Biochemist: The target is a type II toxin-antitoxin system RelE/ParE family toxin: MEFYSVLLKPSVEKDFRGLPKAILSRVFSAIENLGEEPFPSKAAKLEGMDRTFRIRIGDYRIIYEVEKTKKVITILYVRHRREVYRRF

The starting nanobody, numbered sequentially, is: QVQLQESGGGLVAAGGSLRLSCAASGNTRLITTMGWYRQAPGKERELVASILPSGRANYADSVKGRFTISRDNAKNTVYLAMASLKPEDTAVYYCAALEATGSFGFLPPDDGYAYWGQGTQVTVSS

Here is the predicted structure of the unmutated complex.
């Protein structure tokens, strides 16, 4: 069983800076865990999106892609639940 | 805009112990992985130990069982407790830190590090 590399889209830094401190800590823990477990039970696949998943952290959502062949996870967004719905 | 300040290096007899500290200051909100590298004369810099925000640690094989990395997230400080020191451990020890930009995980090879300390000398005499 191999670990996945976790990459962050450039815009995610701005997303992190906008998070409450307690949420940021939980987001970091969830992202850390994705390297070991890319499909945790609380993750849901997004409809109409290829290889794109969602994890809920309070009122926020981590949106990420998984590339199984290369064993890479890319964090796309960390946004409030209302912003995720408006984009998808 | 993050500064790393190392302390705790020095001269110690073989079999002895030292504890290194590295405090991060400045805009530390996005600091994630912290850790230690070392470079002996004539050798390449090598990873010694790294620690994730969760406290999960990774060690070089040469130091497993003798060195312990820990961190205090409230103080943005990482520690390296070194025990059973050998002359081969003689090196300049560097603190390093990553930010949550580009990637997330244990400290990679030199590529992509955000911040480095100035280094602290550890000398182990026989």
């Amino acid at each position: 069983m191999e670990f996945y590399s976790v990459l962050l889209k450039p815009s995610v830094e701005k997303d992190f800076r906008g998070l409450p401190k307690a949420i940021l800590s939980r987001v970091f823990s969830a992202i850390e865990n994705l390297g070991e477990e890319p499909f945790p039970s609380k993750a849901a696949k997004l409809e109409g999106m290829d290889r794109t998943f969602r994890i809920r952290i309070g009122d926020y959502r981590i949106i990420y892609e998984v590339e199984k062949t290369k064993k890479v996870i890319t964090i796309l967004y960390v946004r409030h639940r209302r912003e995720v719905y408006r984009r998808f | 805009q993050v500064q790393l300040q190392e302390s705790g290096g020095g001269l110690v007899a073989a079999g002895g112990s030292l504890r290194l500290s590295c405090a991060a200051s400045g805009n530390t909100r996005l600091i994630t992985t912290m850790g230690w590298y070392r470079q002996a004369p004539g050798k390449e810099r090598e990873l010694v130990a790294s620690i994730l925000p969760s406290g999960r640690a990774n060690y070089a094989d040469s130091v497993k069982g003798r060195f312990t990395i820990s961190r205090d997230n409230a103080k943005n400080t990482v520690y390296l407790a070194m025990a059973s020191l050998k002359p081969e451990d003689t090196a300049v020890y560097y603190c390093a830190a990553l930010e949550a930009t580009g990637s997330f995980g244990f400290l990679p090879p030199d590529d992509g590090y955000a911040y480095w300390g100035q280094g602290t000398q550890v000398t182990v005499s026989s």

Structural biologist: Every structure and binding outcome here comes from computation rather than experiment.

Biochemist: What is the expected effect of R29L with R56N in the binder?

Structural biologist: In CDR1, R29 hydrogen-bonds to the backbone of target R17 and L19 and lies against R17 and L24. In CDR2, R56 touches target F3 and forms a salt bridge with E36. Binding is likely much impaired, and no reliable pose emerges. Losing both arginines' polar contacts may explain it, but their contributions can't be separated.

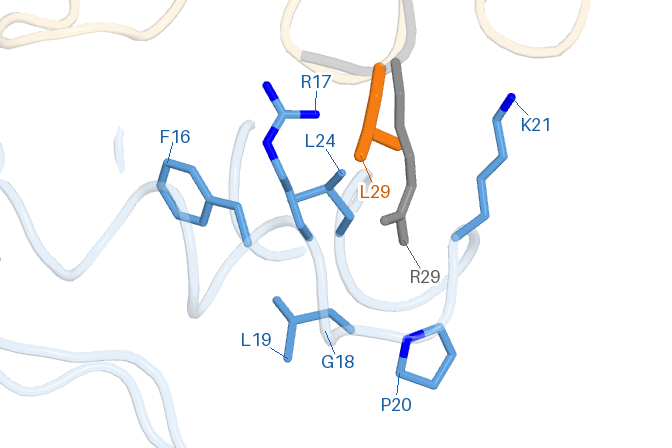
R29L near target R17, L19 and L24, with the old side chain gray, the new one orange and target residues blue. The close-ups each come from a single predicted structure, whose polar contacts are dashed; the text goes by what most predictions agree on, which may be fewer bonds.

Biochemist: How would you categorise P53Y?

Structural biologist: This CDR2 proline only grazes target E32. The mutation is predicted to enhance affinity greatly, and this design becomes the parent. Y53 hydrogen-bonds to target S25, rests against S25 and F28, and bonds to E32 through its own backbone. Tyrosine probably suits this helix face by offering both a ring and a hydroxyl.

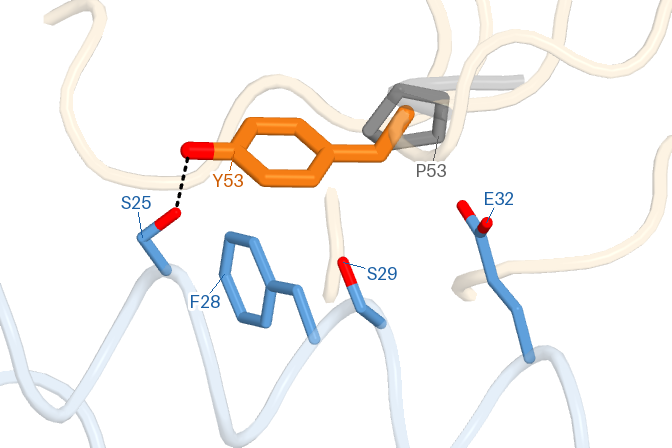
P53Y beside target S25, F28 and E32.

Biochemist: Would I31F with Y53R tighten or loosen the grip?

Structural biologist: Binder I31, in CDR1, brushes target F28, while Y53 engages S25, F28 and E32. The predicted grip is far looser. F31 remains peripheral, and R53 keeps F28 and E32 but loses S25, a plausible cost, though F31 may contribute.

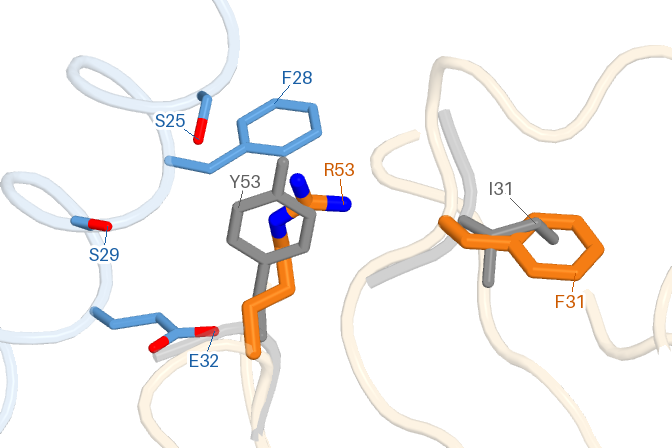
Y53R and I31F near target S25, F28 and E32.

Biochemist: Does Y53M with F106Y damage the interface?

Structural biologist: Y53 holds target S25, F28 and E32, and CDR3's F106 nestles among target L8, F16, F28, I31 and E32. Yes, binding likely suffers badly. M53 loses S25, and Y106 leaves that patch, only skimming target F3 and E36. Its hydroxyl may be unwelcome in such greasy surroundings, though either loss could matter.

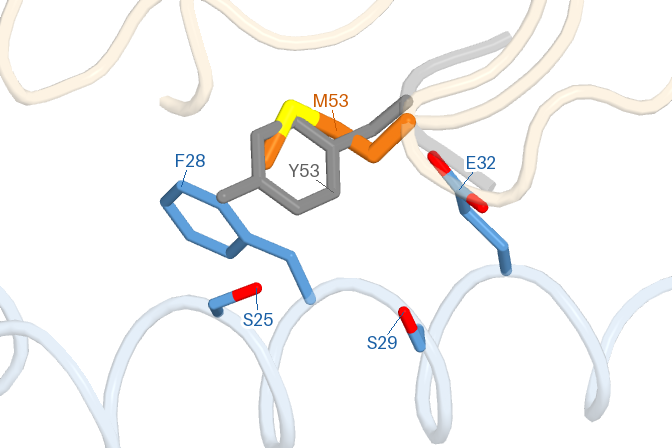
Y53M beside target S25, F28 and E32.

Biochemist: What should we expect from L30V with F106L?

Structural biologist: CDR1's L30 lies against target E13 and F16, and F106 fills the hydrophobic patch around target F28. Binding is likely far weaker than the parent's, with no dependable pose. Both replacements are smaller, so they may leave gaps.

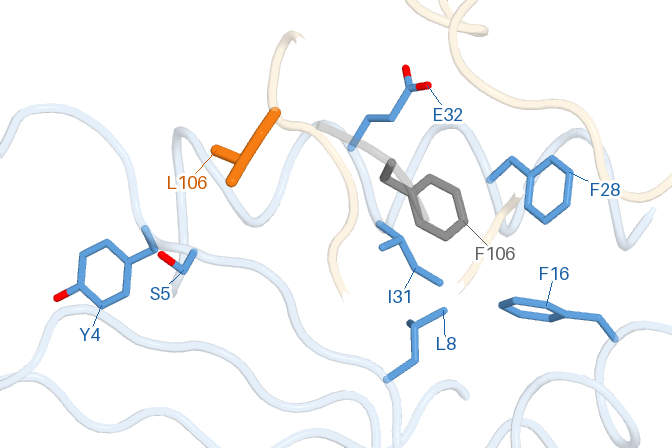
F106L, laid onto the parent's pose, among target L8, F16, F28 and I31.

Biochemist: Where do T101L and G105D fall together?

Structural biologist: Both are in CDR3, where T101 touches target E13 and G105 has no lasting contact. They are predicted to reduce affinity. L101 still meets E13 and D105 makes no stable contact, so the contacts don't explain the drop.

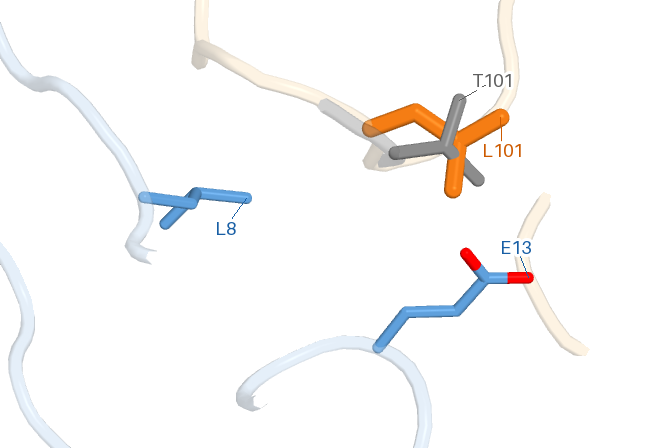
T101L near target L8 and E13.

Biochemist: What does L107P do to the grip?

Structural biologist: CDR3's L107 only brushes target Y4 and V6. The grip is likely about the same, so the parent stays. P107 has no steady partner, while binder F106 picks up target F3. The leucine apparently contributes little.

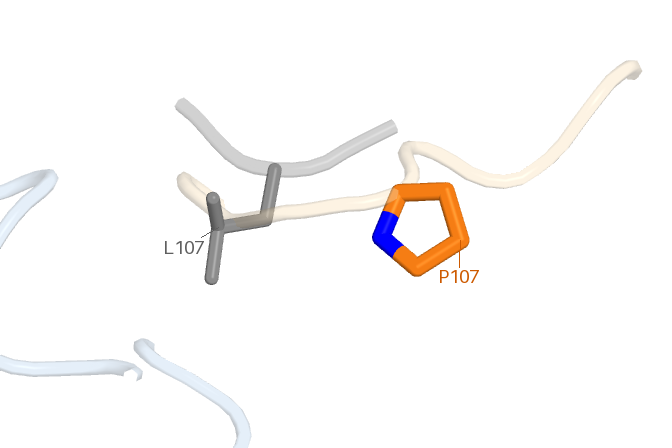
L107P, with the parent laid onto the new pose and no target residue close enough to draw.

Biochemist: Is L52K with G105A harmful?

Structural biologist: CDR2's L52 leans on target E32, and G105 has no regular partner. Yes, binding likely suffers. K52 keeps E32 and adds a salt bridge with target E36, while A105 grazes target V6. The bridge may not repay the cost of stripping water from its charges, or the loop may need glycine's flexibility.

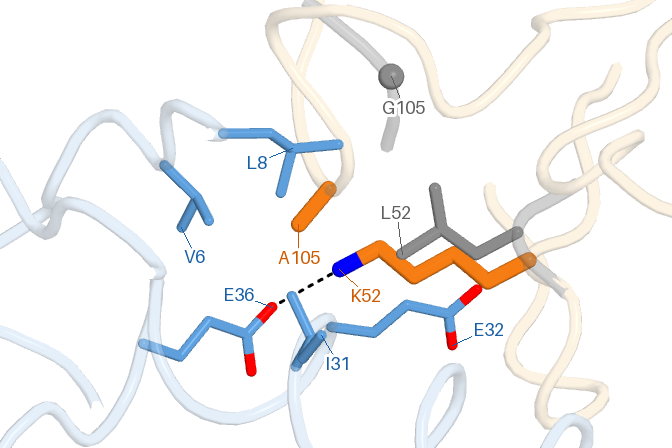
L52K and G105A near target V6, E32 and E36.

Biochemist: How do R29V and I31L compare with the parent?

Structural biologist: Binder R29 now bonds to the backbone of target F16, R17 and L19 and lies along R17 and L24; binder I31 skims target F28. Binding is likely impaired. V29 loses those bonds and only grazes target R17, L24 and F28, while L31 stays marginal. Valine is probably too short, though the mutations aren't separated.

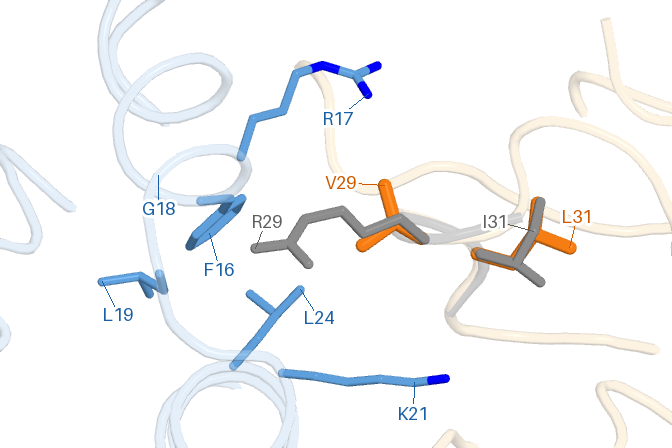
R29V and I31L, with target F16, R17, L19 and L24.

Biochemist: How would you class L107V?

Structural biologist: Binder L107 sits at the fringe of target Y4 and V6. The prediction is affinity-neutral, and the parent is kept. V107 makes no lasting contact, again suggesting a tolerant position.

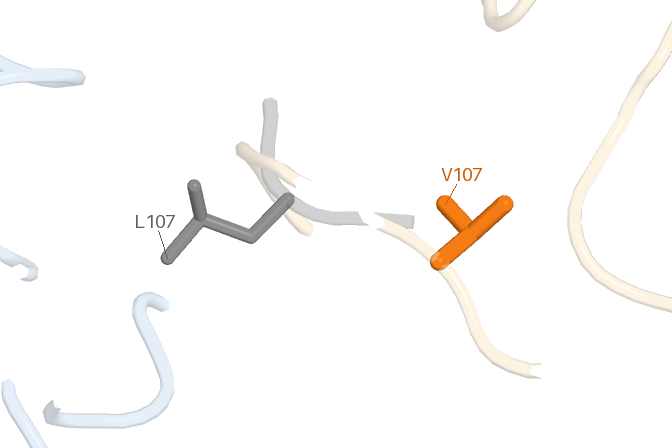
L107V, with the parent laid onto the new pose and no target residue within drawing range.

Biochemist: Is the hold tighter or looser with L52H and Y53D?

Structural biologist: Both parent residues contact target E32, and Y53 also reaches S25 and F28. It is predicted to be much looser, with no trustworthy pose. Aspartate removes the ring and puts a negative charge near E32, which may repel it, although histidine could share the blame.

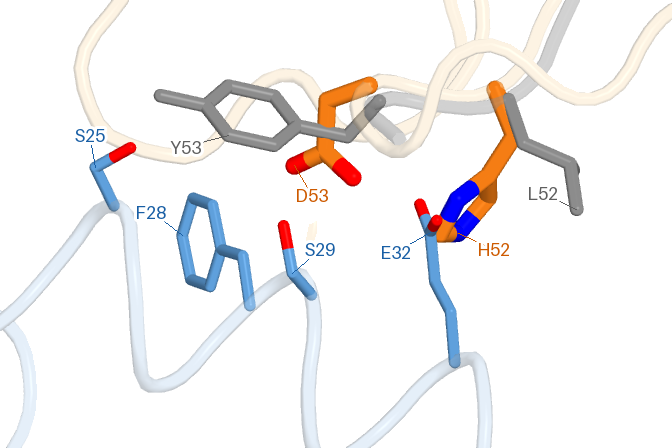
Y53D and L52H, laid onto the parent's pose, near target S25, F28 and E32.

Biochemist: Does L52Y alone hurt the interface?

Structural biologist: Binder L52 rests on target E32. Yes, binding likely weakens. Y52 touches the same residue, so the contacts offer no explanation. Together with lysine and histidine, it hints that a compact nonpolar side chain fits best.

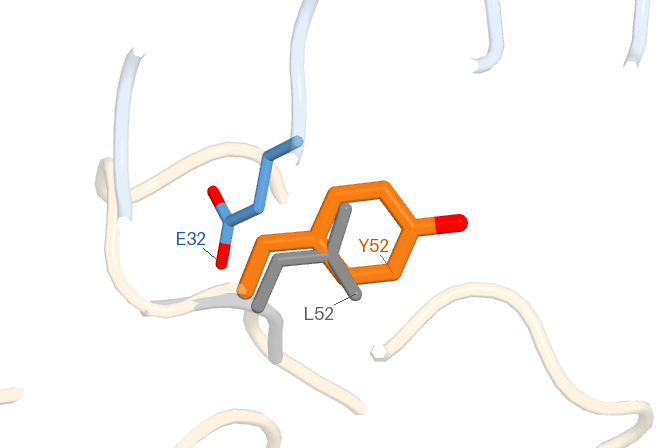
L52Y beside target E32.

Biochemist: What is the forecast for R29F with F104I?

Structural biologist: Binder R29 bonds to the target's backbone and lies against R17 and L24. CDR3's F104 touches target V6, F28, I31 and E32 in the starting design but has no steady contact in this parent. Binding is likely improved, and both mutations carry forward. F29 trades the hydrogen bonds for packing against target F16, R17 and L24. I104 pairs its backbone with target V6 and contacts L8, I31 and E32, while binder S103 gains target L7. A broad ring may substitute for arginine, and isoleucine favors strand-like backbones, but neither can take sole credit.

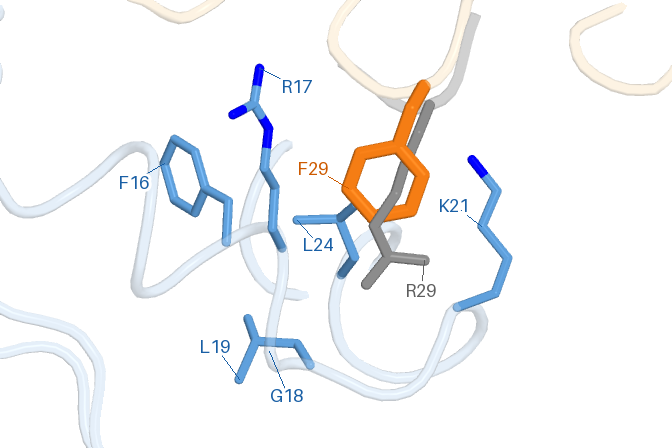
R29F beside target F16, R17 and L24.

Biochemist: Which category does T101F belong in?

Structural biologist: Binder T101 touches target E13. The mutation is predicted to reduce affinity sharply. F101 still meets E13, so no lost contact accounts for it. Considering T101L too, I suspect bulky hydrophobic groups fit poorly beside this glutamate.

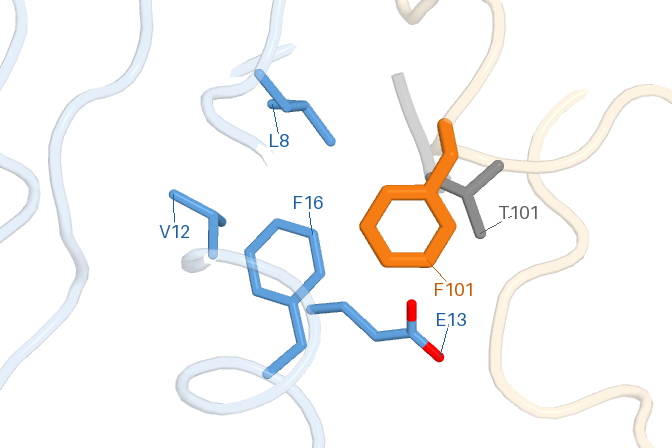
T101F near target L8, V12, E13 and F16.

Biochemist: Would T32S with Y53N firm up or relax the grip?

Structural biologist: CDR1's T32 touches target F28, and Y53 engages S25, F28 and E32. They likely relax it. S32 and N53 both keep F28, and N53 hydrogen-bonds to target S25, S29 and E32. Binder I104 gains target F28, but S103 loses target L7. Extra hydrogen bonds may not make up for the missing ring and methyl group.

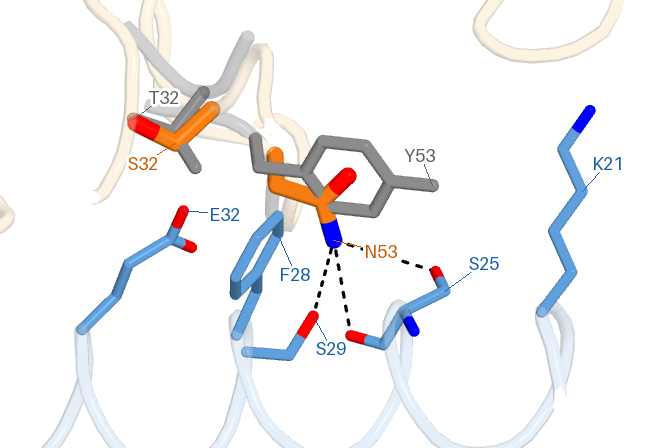
Y53N and T32S near target S25, F28, S29 and E32.

Biochemist: Does F29W with P108K compromise the interface?

Structural biologist: Binder F29 lies against target F16, R17 and L24, while CDR3's P108 has no stable contact. No, binding likely benefits, and both are kept. W29 covers target R17, K21 and L24, giving up F16, and K108 finds no steady partner. The larger ring may suit the long arginine and lysine side chains, though K108 could act indirectly.

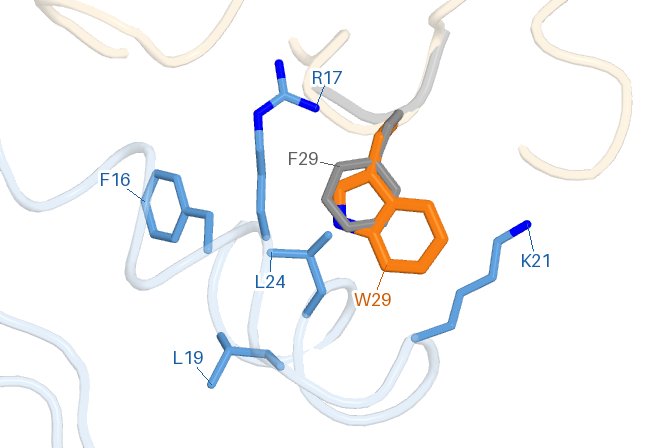
F29W beside target R17, K21 and L24.

Biochemist: Which design comes out best overall?

Structural biologist: That one, carrying R29W, P53Y, F104I and P108K. It has a confidently modelled interface and is predicted to bind far better than the start: QVQLQESGGGLVAAGGSLRLSCAASGNTWLITTMGWYRQAPGKERELVASILYSGRANYADSVKGRFTISRDNAKNTVYLAMASLKPEDTAVYYCAALEATGSIGFLKPDDGYAYWGQGTQVTVSS

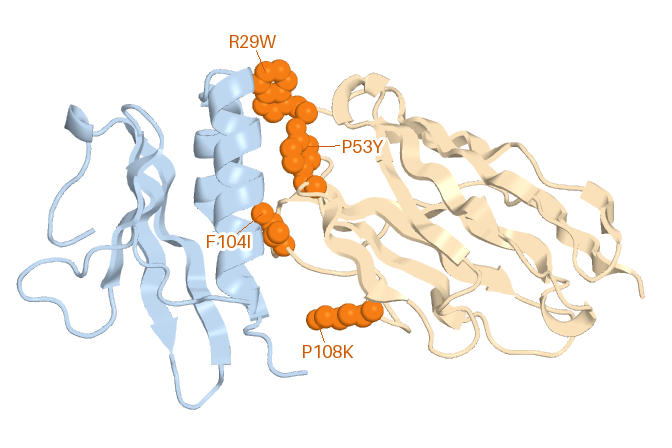
The final complex, with the target pale blue, the binder pale orange and side chains that differ from the start as orange spheres.

Biochemist: What does this target want from a binder?

Structural biologist: The predictions favor aromatics at two binder positions: tryptophan at 29, against target R17, K21 and L24, and tyrosine at 53, reaching target S25 and F28. Binder L30, T32 and A100 supply compact packing around target F16 and F28. In CDR3, the backbones of G102 and I104 pair with the target strand at L8 and V6, with isoleucine facing target L8 and I31. In CDR2, L52 and S54 meet target E32, and R56 forms a salt bridge with E36.

They disfavor bulky hydrophobics at binder 101 and tyrosine at 52. With less certainty, because the mutations come in pairs, they also disfavor smaller aliphatics at 29 and 30 and replacing Y53, G105 or F106. Position 107 looks tolerant, and an added salt bridge or hydrogen bond is no guarantee of better predicted binding.